# Nanobody substitutions against an HTH crp-type domain-containing protein

The target is an HTH crp-type domain-containing protein from a Bacteroidota bacterium.

Target sequence: MFGFNIIKRYCDQNTDLLGTLHTILYNQINGRMATTLLYIDSFKQDYPEIFQLLSRKDIANFAGTSTESAVKLLKTVEKDGLIQLIEKNISIINYEALTEISKRG

Starting nanobody, numbered sequentially rather than by an antibody scheme: QVQLQESGGGLVQAGGSLRLSCAASGSSIRNYSVGWYRQAPGKQREFVAISFSDKTKYAGSVKGRFTISRDNAKNTVYLQMNSLEPEDTAVYYCNVFQNGVLYWGQGTQVTVSA

Predicted starting complex, target first:
């Protein structure tokens, strides 16, 4: 359990650890994938089911990567709290972080 | 990087039809998201139609009247517009989302007169 005390110590002594996790996440997230997720999300107000209609192959093609790489990137991004994967649906949790990654892409 | 050129716009009477074309060059549009948007005077650009893989989606206002299609061999996207109404008057833009980048054409004017 990552309680408040772990998070506080993490913040206090672990600017390096947070920076290291950010660098690892950034290196494992292709900027093209972040842009792709934001692009698809832009249709969500008119088409809330759009993520459910897209296969991982479709997402990989949009990002210009292999299906295997896309699946790995999506799982990494979810593990780091930026998105949530529910069956085929994808929800963006941290728009600011994803947008920052898309700019570096 | 892909370049897009729309054509087929013009003046048409209400109830008429037009077919818009969007020729892509520089790279293939196969396997990418392609779409049509429009912007009427004094309004924000709005979604019209999108095609990705073997799926299509339409704005509610054009569903049943407009059809997006593509010919990957000719590297071209189409918008067939039937039963046109004056409210369809706008500049129509095609786009392609490719390798994490959204590319836009310059637009073609469609004017529907009563």
């Amino acid at each position: 359990m990552f309680g408040f005390n772990i998070i506080k110590r993490y913040c206090d002594q672990n600017t390096d650890l947070l920076g290291t996790l950010h660098t690892i996440l950034y290196n494992q997230i292709n900027g093209r994938m972040a842009t792709t997720l934001l692009y698809i999300d832009s249709f969500k107000q008119d088409y809330p089911e759009i993520f459910q209609l897209l296969s991982r192959k479709d997402i990989a093609n949009f990002a210009g990567t292999s299906t295997e790489s896309a699946v790995k990137l999506l799982k990494t991004v979810e593990k780091d709290g930026l998105i949530q994967l529910i069956e085929k649906n994808i929800s963006i949790i941290n728009y600011e972080a994803l947008t920052e990654i898309s700019k570096r892409g | 990087q892909v370049q897009l050129q729309e054509s087929g716009g013009g003046l048409v009477q209400a109830g008429g039809s037009l077919r818009l074309s969007c020729a892509a060059s520089g790279s293939s549009i196969r396997n990418y998201s392609v779409g049509w948007y429009r912007q009427a005077p004094g309004k924000q650009r709005e979604f019209v139609a999108i095609s990705f893989s073997d799926k299509t989606k339409y704005a509610g206002s054009v569903k049943g009247r407009f059809t997006i299609s593509r010919d990957n061999a000719k590297n071209t996207v189409y918008l067939q517009m039937n039963s046109l109404e004056p409210e369809d008057t706008a500049v129509y833009y095609c786009n392609v989302f490719q390798n994490g980048v959204l590319y836009w054409g310059q637009g073609t004017q469609v004017t529907v007169s009563a």

Every structure and outcome here is a computed prediction about the interface, and none comes from an experiment.

## 1. Y32N/S33F

What does Y32N/S33F in the binder's CDR1 do?

It is predicted to improve binding, and the variant becomes the working design. F33 gives up serine's hydrogen bond to target Y39 but packs against target F43 and I50 as well as Y39 and F62. N32 loses the tyrosine's contact with target N61. Covering more hydrophobic surface probably outweighs these losses, though neither substitution is tested alone.

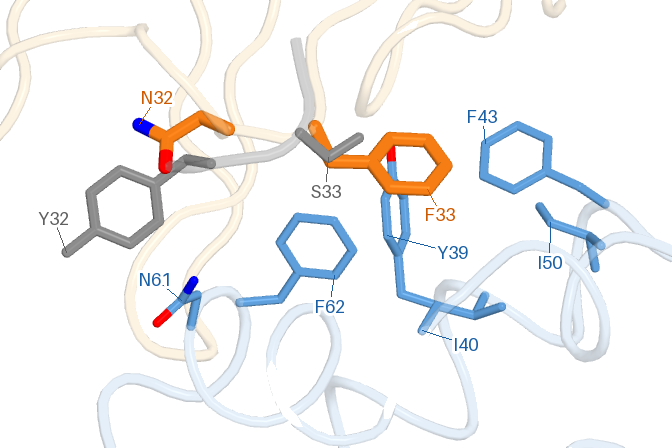
S33F and Y32N, with old side chains gray and new ones orange, beside target Y39, I40, F43, I50, N61 and F62 in blue. In every panel, a dashed line is a polar contact in that particular model; a bond that most other predictions lack is treated as absent in the text.

## 2. N99W

How does N99W in CDR3 compare with the working design?

It is expected to be a weaker binder, so N99 stays. Both residues form a backbone-to-backbone hydrogen bond with target F62 and rest against target G64. The large indole finds no new partner, but the contacts do not explain the decline.

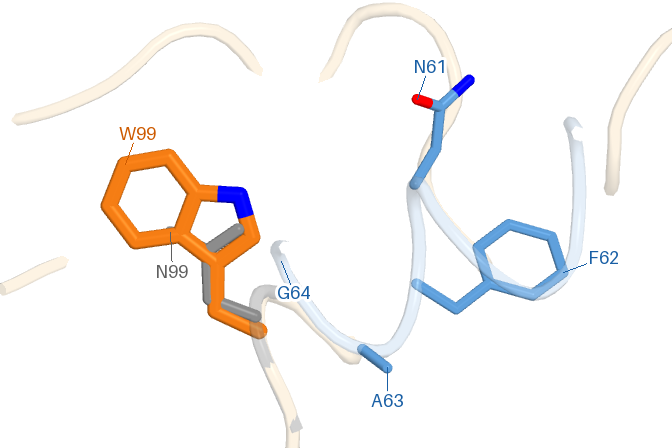
N99W beside target N61, F62, A63 and G64.

## 3. N95F

What follows from N95F, at the base of CDR3?

The predicted effect is strongly negative, and the substitution is dropped. N95 only grazes target Y39, whereas F95 meets target I50 with the binder in a different pose. This suggests that the rigid ring does not fit the earlier arrangement.

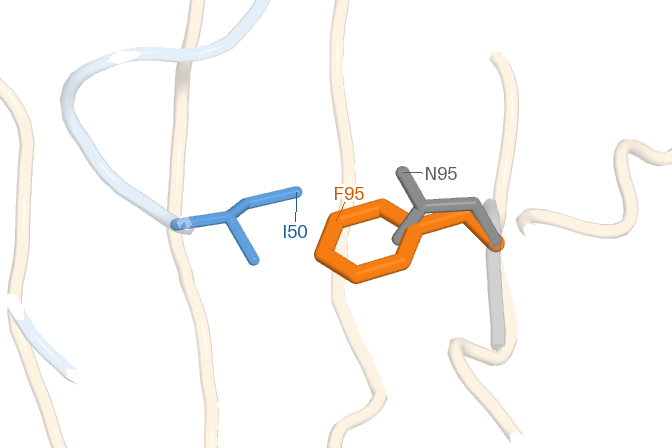
N95F near target I50, with the old binder laid onto the new pose.

## 4. K57F

What happens when K57F puts an aromatic ring in place of a CDR2 lysine?

It is predicted to impair binding and is not kept. F57 retains contact with target Y47 and adds target L53, but binder F33 loses target F43 and I50 as other contacts rearrange. The local gain may come at the expense of packing elsewhere.

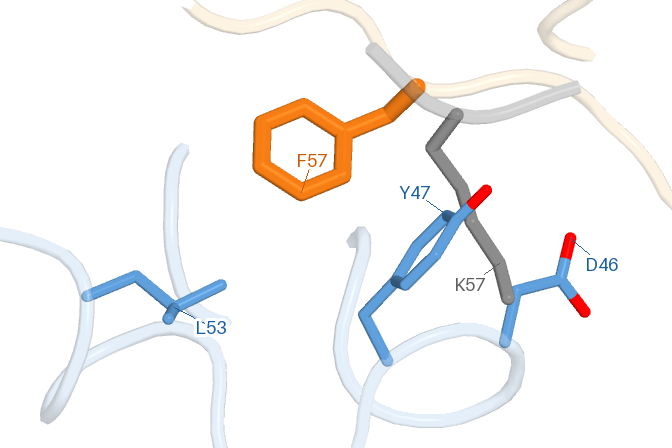
K57F beside target D46, Y47 and L53.

## 5. K55V/N99S/G100S

How does K55V/N99S/G100S, spanning CDR2 and CDR3, fare?

It is predicted to be highly deleterious and is discarded. In the working design, K55 lies against target L53, while N99 and G100 both hydrogen-bond to the backbone of target F62. The variant cannot be placed reliably on the target. Both anchors may be disturbed, but no single substitution can be blamed.

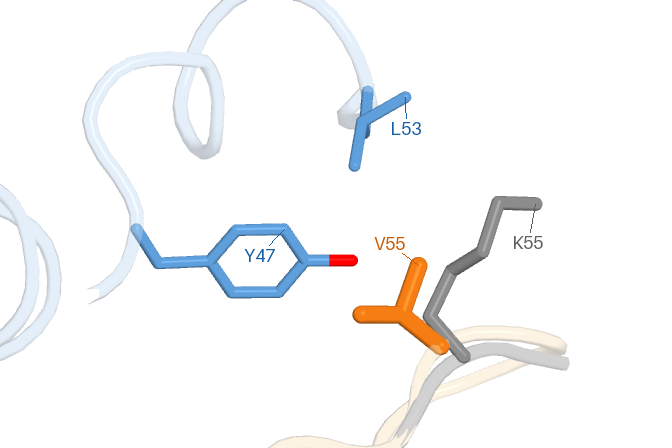
K55V near target Y47 and L53, with the variant laid onto the earlier pose.

## 6. F97D/G100R

What is the effect of adding two charges to CDR3 with F97D/G100R?

The pair is expected to reduce affinity sharply and is rejected. No dependable pose emerges. F97 normally covers target T35, T36, Y39 and F62, an uncharged patch where burying aspartate would probably be costly. Arginine may also disrupt the backbone pairing between G100 and target F62.

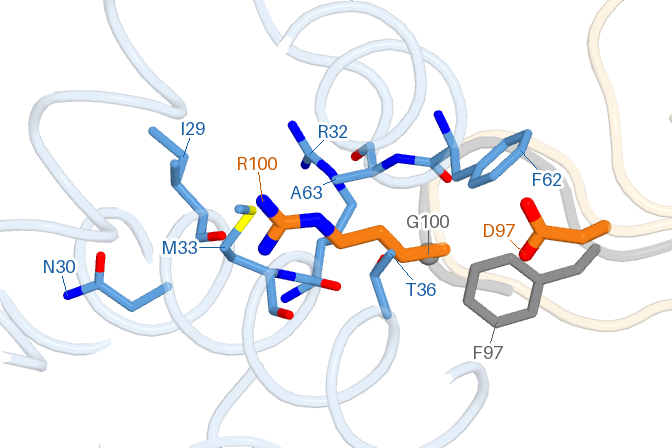
F97D/G100R laid onto the earlier pose, near target R32, M33, T36, F62 and A63.

## 7. F97L

What does F97L do at that same CDR3 site?

It is predicted to be beneficial and joins the working design. Leucine keeps target T36 and Y39, giving up T35 and, in this structure, F62, while binder F33 gains target I40. A smaller hydrophobic side chain may let the surrounding surfaces fit together better.

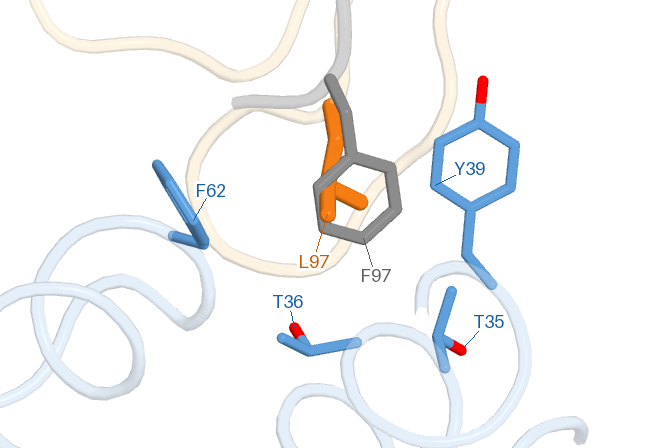
F97L against target T35, T36, Y39 and F62.

## 8. R30S/K57L/Y58P

How does the working design respond to R30S/K57L/Y58P, in CDR1 and CDR2?

The variant is expected to be a stronger binder, and all three substitutions carry forward. L57 packs against target Y47 and L53, where lysine reaches only Y47. P58 preserves a backbone hydrogen bond to target Y47, and framework G60 gains one to target D46. Neither residue at binder position 30 makes steady contact, so CDR2 is the likelier source of the gain, though nothing isolates it.

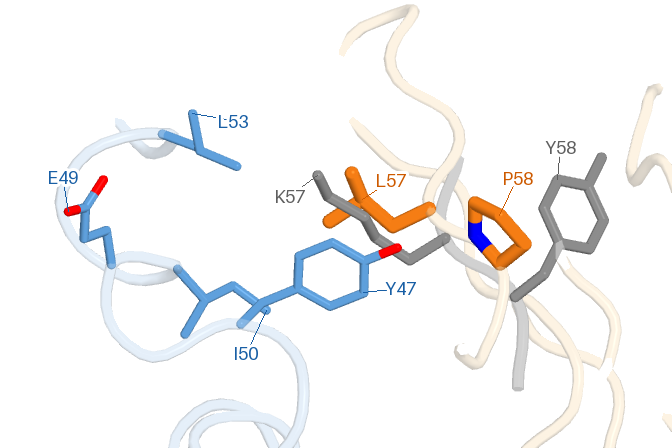
K57L and Y58P beside target Y47, E49, I50 and L53.

## 9. F33P/F52M/L57K

What results from changing three hydrophobic contacts with F33P/F52M/L57K?

The set is predicted to be roughly neutral, and the working design stands. P33 keeps target Y39 and F62 but loses I40 and F43, M52 keeps only target L54 and F62, and K57 merely brushes the surface. Framework Y37 also loses its contacts. New packing, of binder I50 against target Y39 and Y47 and binder P58 against target I50, may compensate.

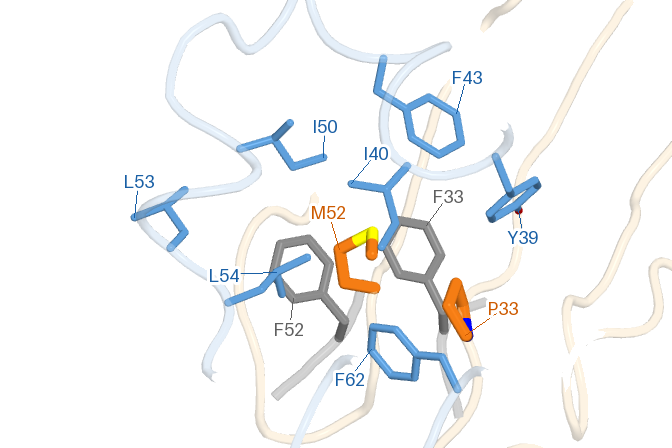
F52M and F33P among target Y39, I40, F43, I50, L53, L54 and F62.

## 10. N32R/I50L/L57W

Where does N32R/I50L/L57W leave the binder?

Its predicted effect is negative, so it is set aside. R32 only skims target N61 and F62, L50 still meets target F43, and W57 still meets target Y47 and L53. However, binder F33 loses target Y39 and F43, and binder Y37 also loses F43. The resemblance to K57F suggests that a ring at position 57 unsettles central packing, although the other substitutions may contribute.

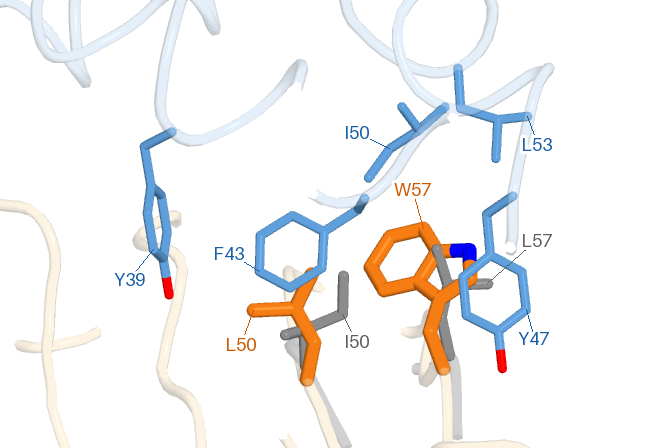
L57W and I50L near target Y39, F43, Y47, I50 and L53.

## 11. P58D/G100N

What do the polar side chains of P58D/G100N bring?

They are predicted to impair binding severely and are not retained. D58 keeps the backbone bond to target Y47. N100 keeps the one to target F62, packs against target R32, M33 and A63, and hydrogen-bonds to target T36, while binder N99 loses target G64. The contacts hardly account for so large a decline; strain from replacing glycine is one possibility.

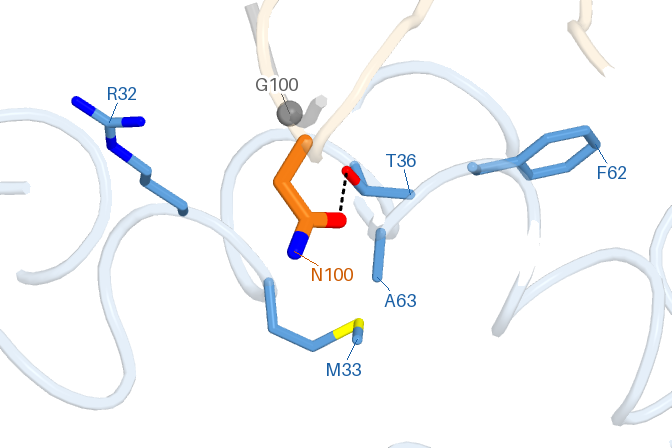
G100N among target R32, M33, T36, F62 and A63.

## 12. S53V/K55R/G100E

How does S53V/K55R/G100E affect the interface?

This variant is expected to be a much weaker binder and is dropped. V53 trades serine's hydrogen bond to target D58 for contact with target F62, while R55 forms a salt bridge with that aspartate. E100 loses the backbone bond to target F62 and lies against target T35 and G105 instead. The new interactions apparently cannot offset the lost bonds and reduced packing by binder F33, Y37 and F52.

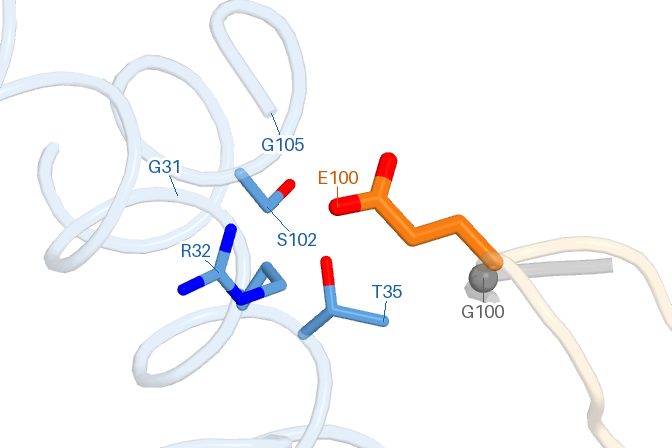
G100E near target R32, T35 and G105, with the old binder laid onto the new pose.

## 13. F52R/L102P

What comes of F52R/L102P, in CDR2 and CDR3?

It is predicted to be strongly deleterious, leaving the working design unchanged. R52 forms a salt bridge with target D58 and retains target F62, but abandons target I50, L53 and L54. P102 contacts target T35 instead of Y39, which also loses its hydrogen bond and packing with binder Y37. An ion pair seems a poor exchange for this hydrophobic coverage, though the two substitutions cannot be separated.

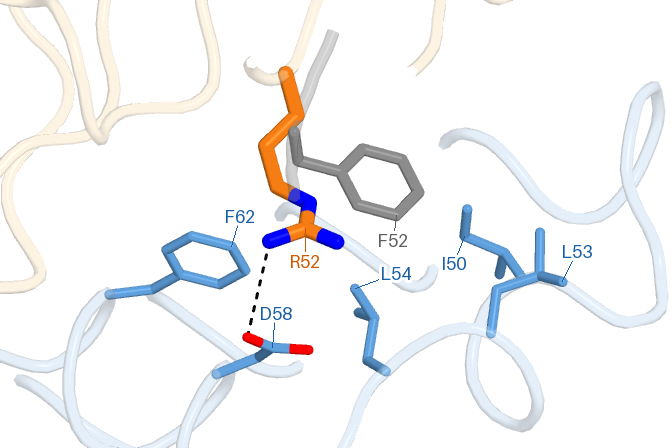
F52R beside target I50, L53, L54, D58 and F62.

## 14. L97Y

How does L97Y in CDR3 perform?

It is expected to reduce affinity, so L97 remains. In the current working design, leucine touches target T36, Y39 and F62. Tyrosine keeps these, adds target T35 and hydrogen-bonds to T36, yet binder Y37 stops packing against target Y39. Together with F97L, this suggests that leucine fits here better than an aromatic ring.

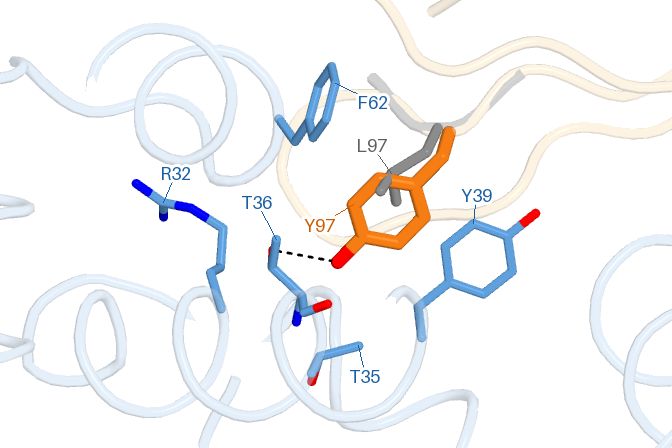
L97Y near target T35, T36, Y39 and F62, with the old binder laid onto the new pose.

## 15. N31S/N95R/N99Y

What happens when N31S/N95R/N99Y replaces three asparagines?

Predicted binding is about the same, and the set is not adopted. S31 still grazes target F62, and Y99 preserves the backbone bond to F62 and the contact with target G64. R95 packs against target Y39 instead of hydrogen-bonding to it. Flexible arginine may fit where phenylalanine does not, although opposing effects could be cancelling.

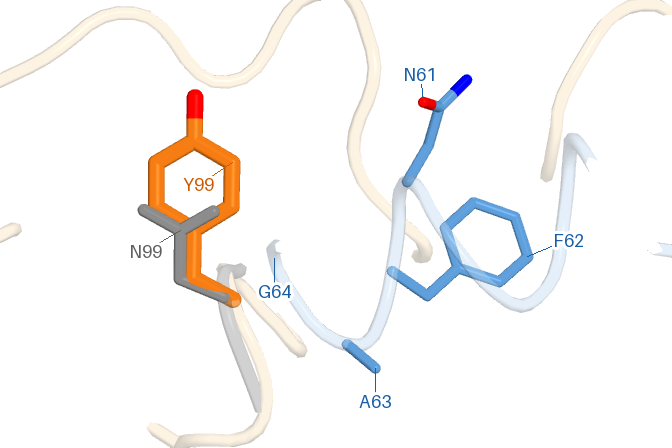
N99Y beside target N61, F62, A63 and G64.

## 16. I50F/F52Y/G100D

What is the outcome of I50F/F52Y/G100D?

The predicted effect is very negative, and the variant, which has no trustworthy pose, is discarded. In the working design, binder I50 meets target F43, F52 covers a hydrophobic patch, and G100 pairs with the target backbone. Added bulk, a buried hydroxyl or the loss of glycine could each be responsible.

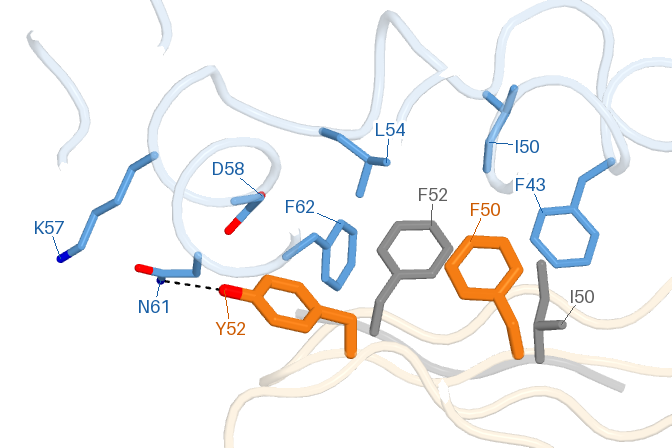
F52Y and I50F laid onto the earlier pose, near target F43, I50, L54, D58 and F62.

## 17. F33R

What does F33R in CDR1 do on its own?

It is predicted to impair binding greatly, so F33 stays. Arginine retains target Y39 and F62 and adds hydrogen bonds with target N61 and F62, but loses target I40 and F43. The pose shifts, and framework Y37 and F47 lose packing. A charged group probably suits this hydrophobic site poorly.

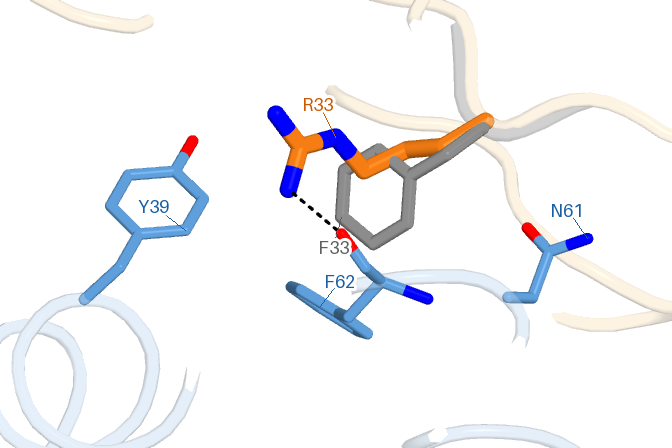
F33R near target Y39, N61 and F62, with the old binder laid onto the new pose.

## What this target wants

The best design is the one from trial 8, carrying R30S/Y32N/S33F/K57L/Y58P/F97L. It has a confidently modelled interface and is expected to be a much stronger binder than the starting nanobody.

Final sequence: QVQLQESGGGLVQAGGSLRLSCAASGSSISNNFVGWYRQAPGKQREFVAISFSDKTLPAGSVKGRFTISRDNAKNTVYLQMNSLEPEDTAVYYCNVLQNGVLYWGQGTQVTVSA

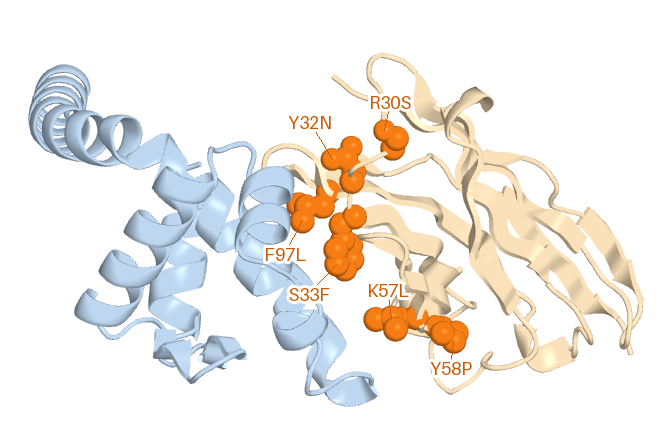
The final complex, with the target pale blue, the binder pale orange and side chains that differ from the start as orange spheres.

The predictions favor hydrophobic coverage of the target's helical surface around Y39, F43 and F62. Phenylalanine suits binder positions 33 and 52, although proline and methionine are tolerated there in one combination. Leucine does best among the residues tried at 97, and L57, adopted alongside other substitutions, covers target Y47 and L53. Binder Y37, F47, I50 and L102 extend the packing.

Hydrogen bonds complete the modelled interface: binder Y37 and N95 to target Y39, binder S53 to target D58, and the backbones of binder P58 and G60 to target Y47 and D46, respectively. Binder N99 and G100 pair with the backbone of target F62. Glycine is the safest choice at 100, since every variant replacing it fares far worse, though none changes it alone.

The predictions disfavor aromatic rings at binder positions 57, 95 and 97, tryptophan at 99 and arginine at 33. Combined substitutions also argue against charge at 52 and 97. Above all, they discourage gaining a hydrogen bond or salt bridge at the expense of the central hydrophobic packing.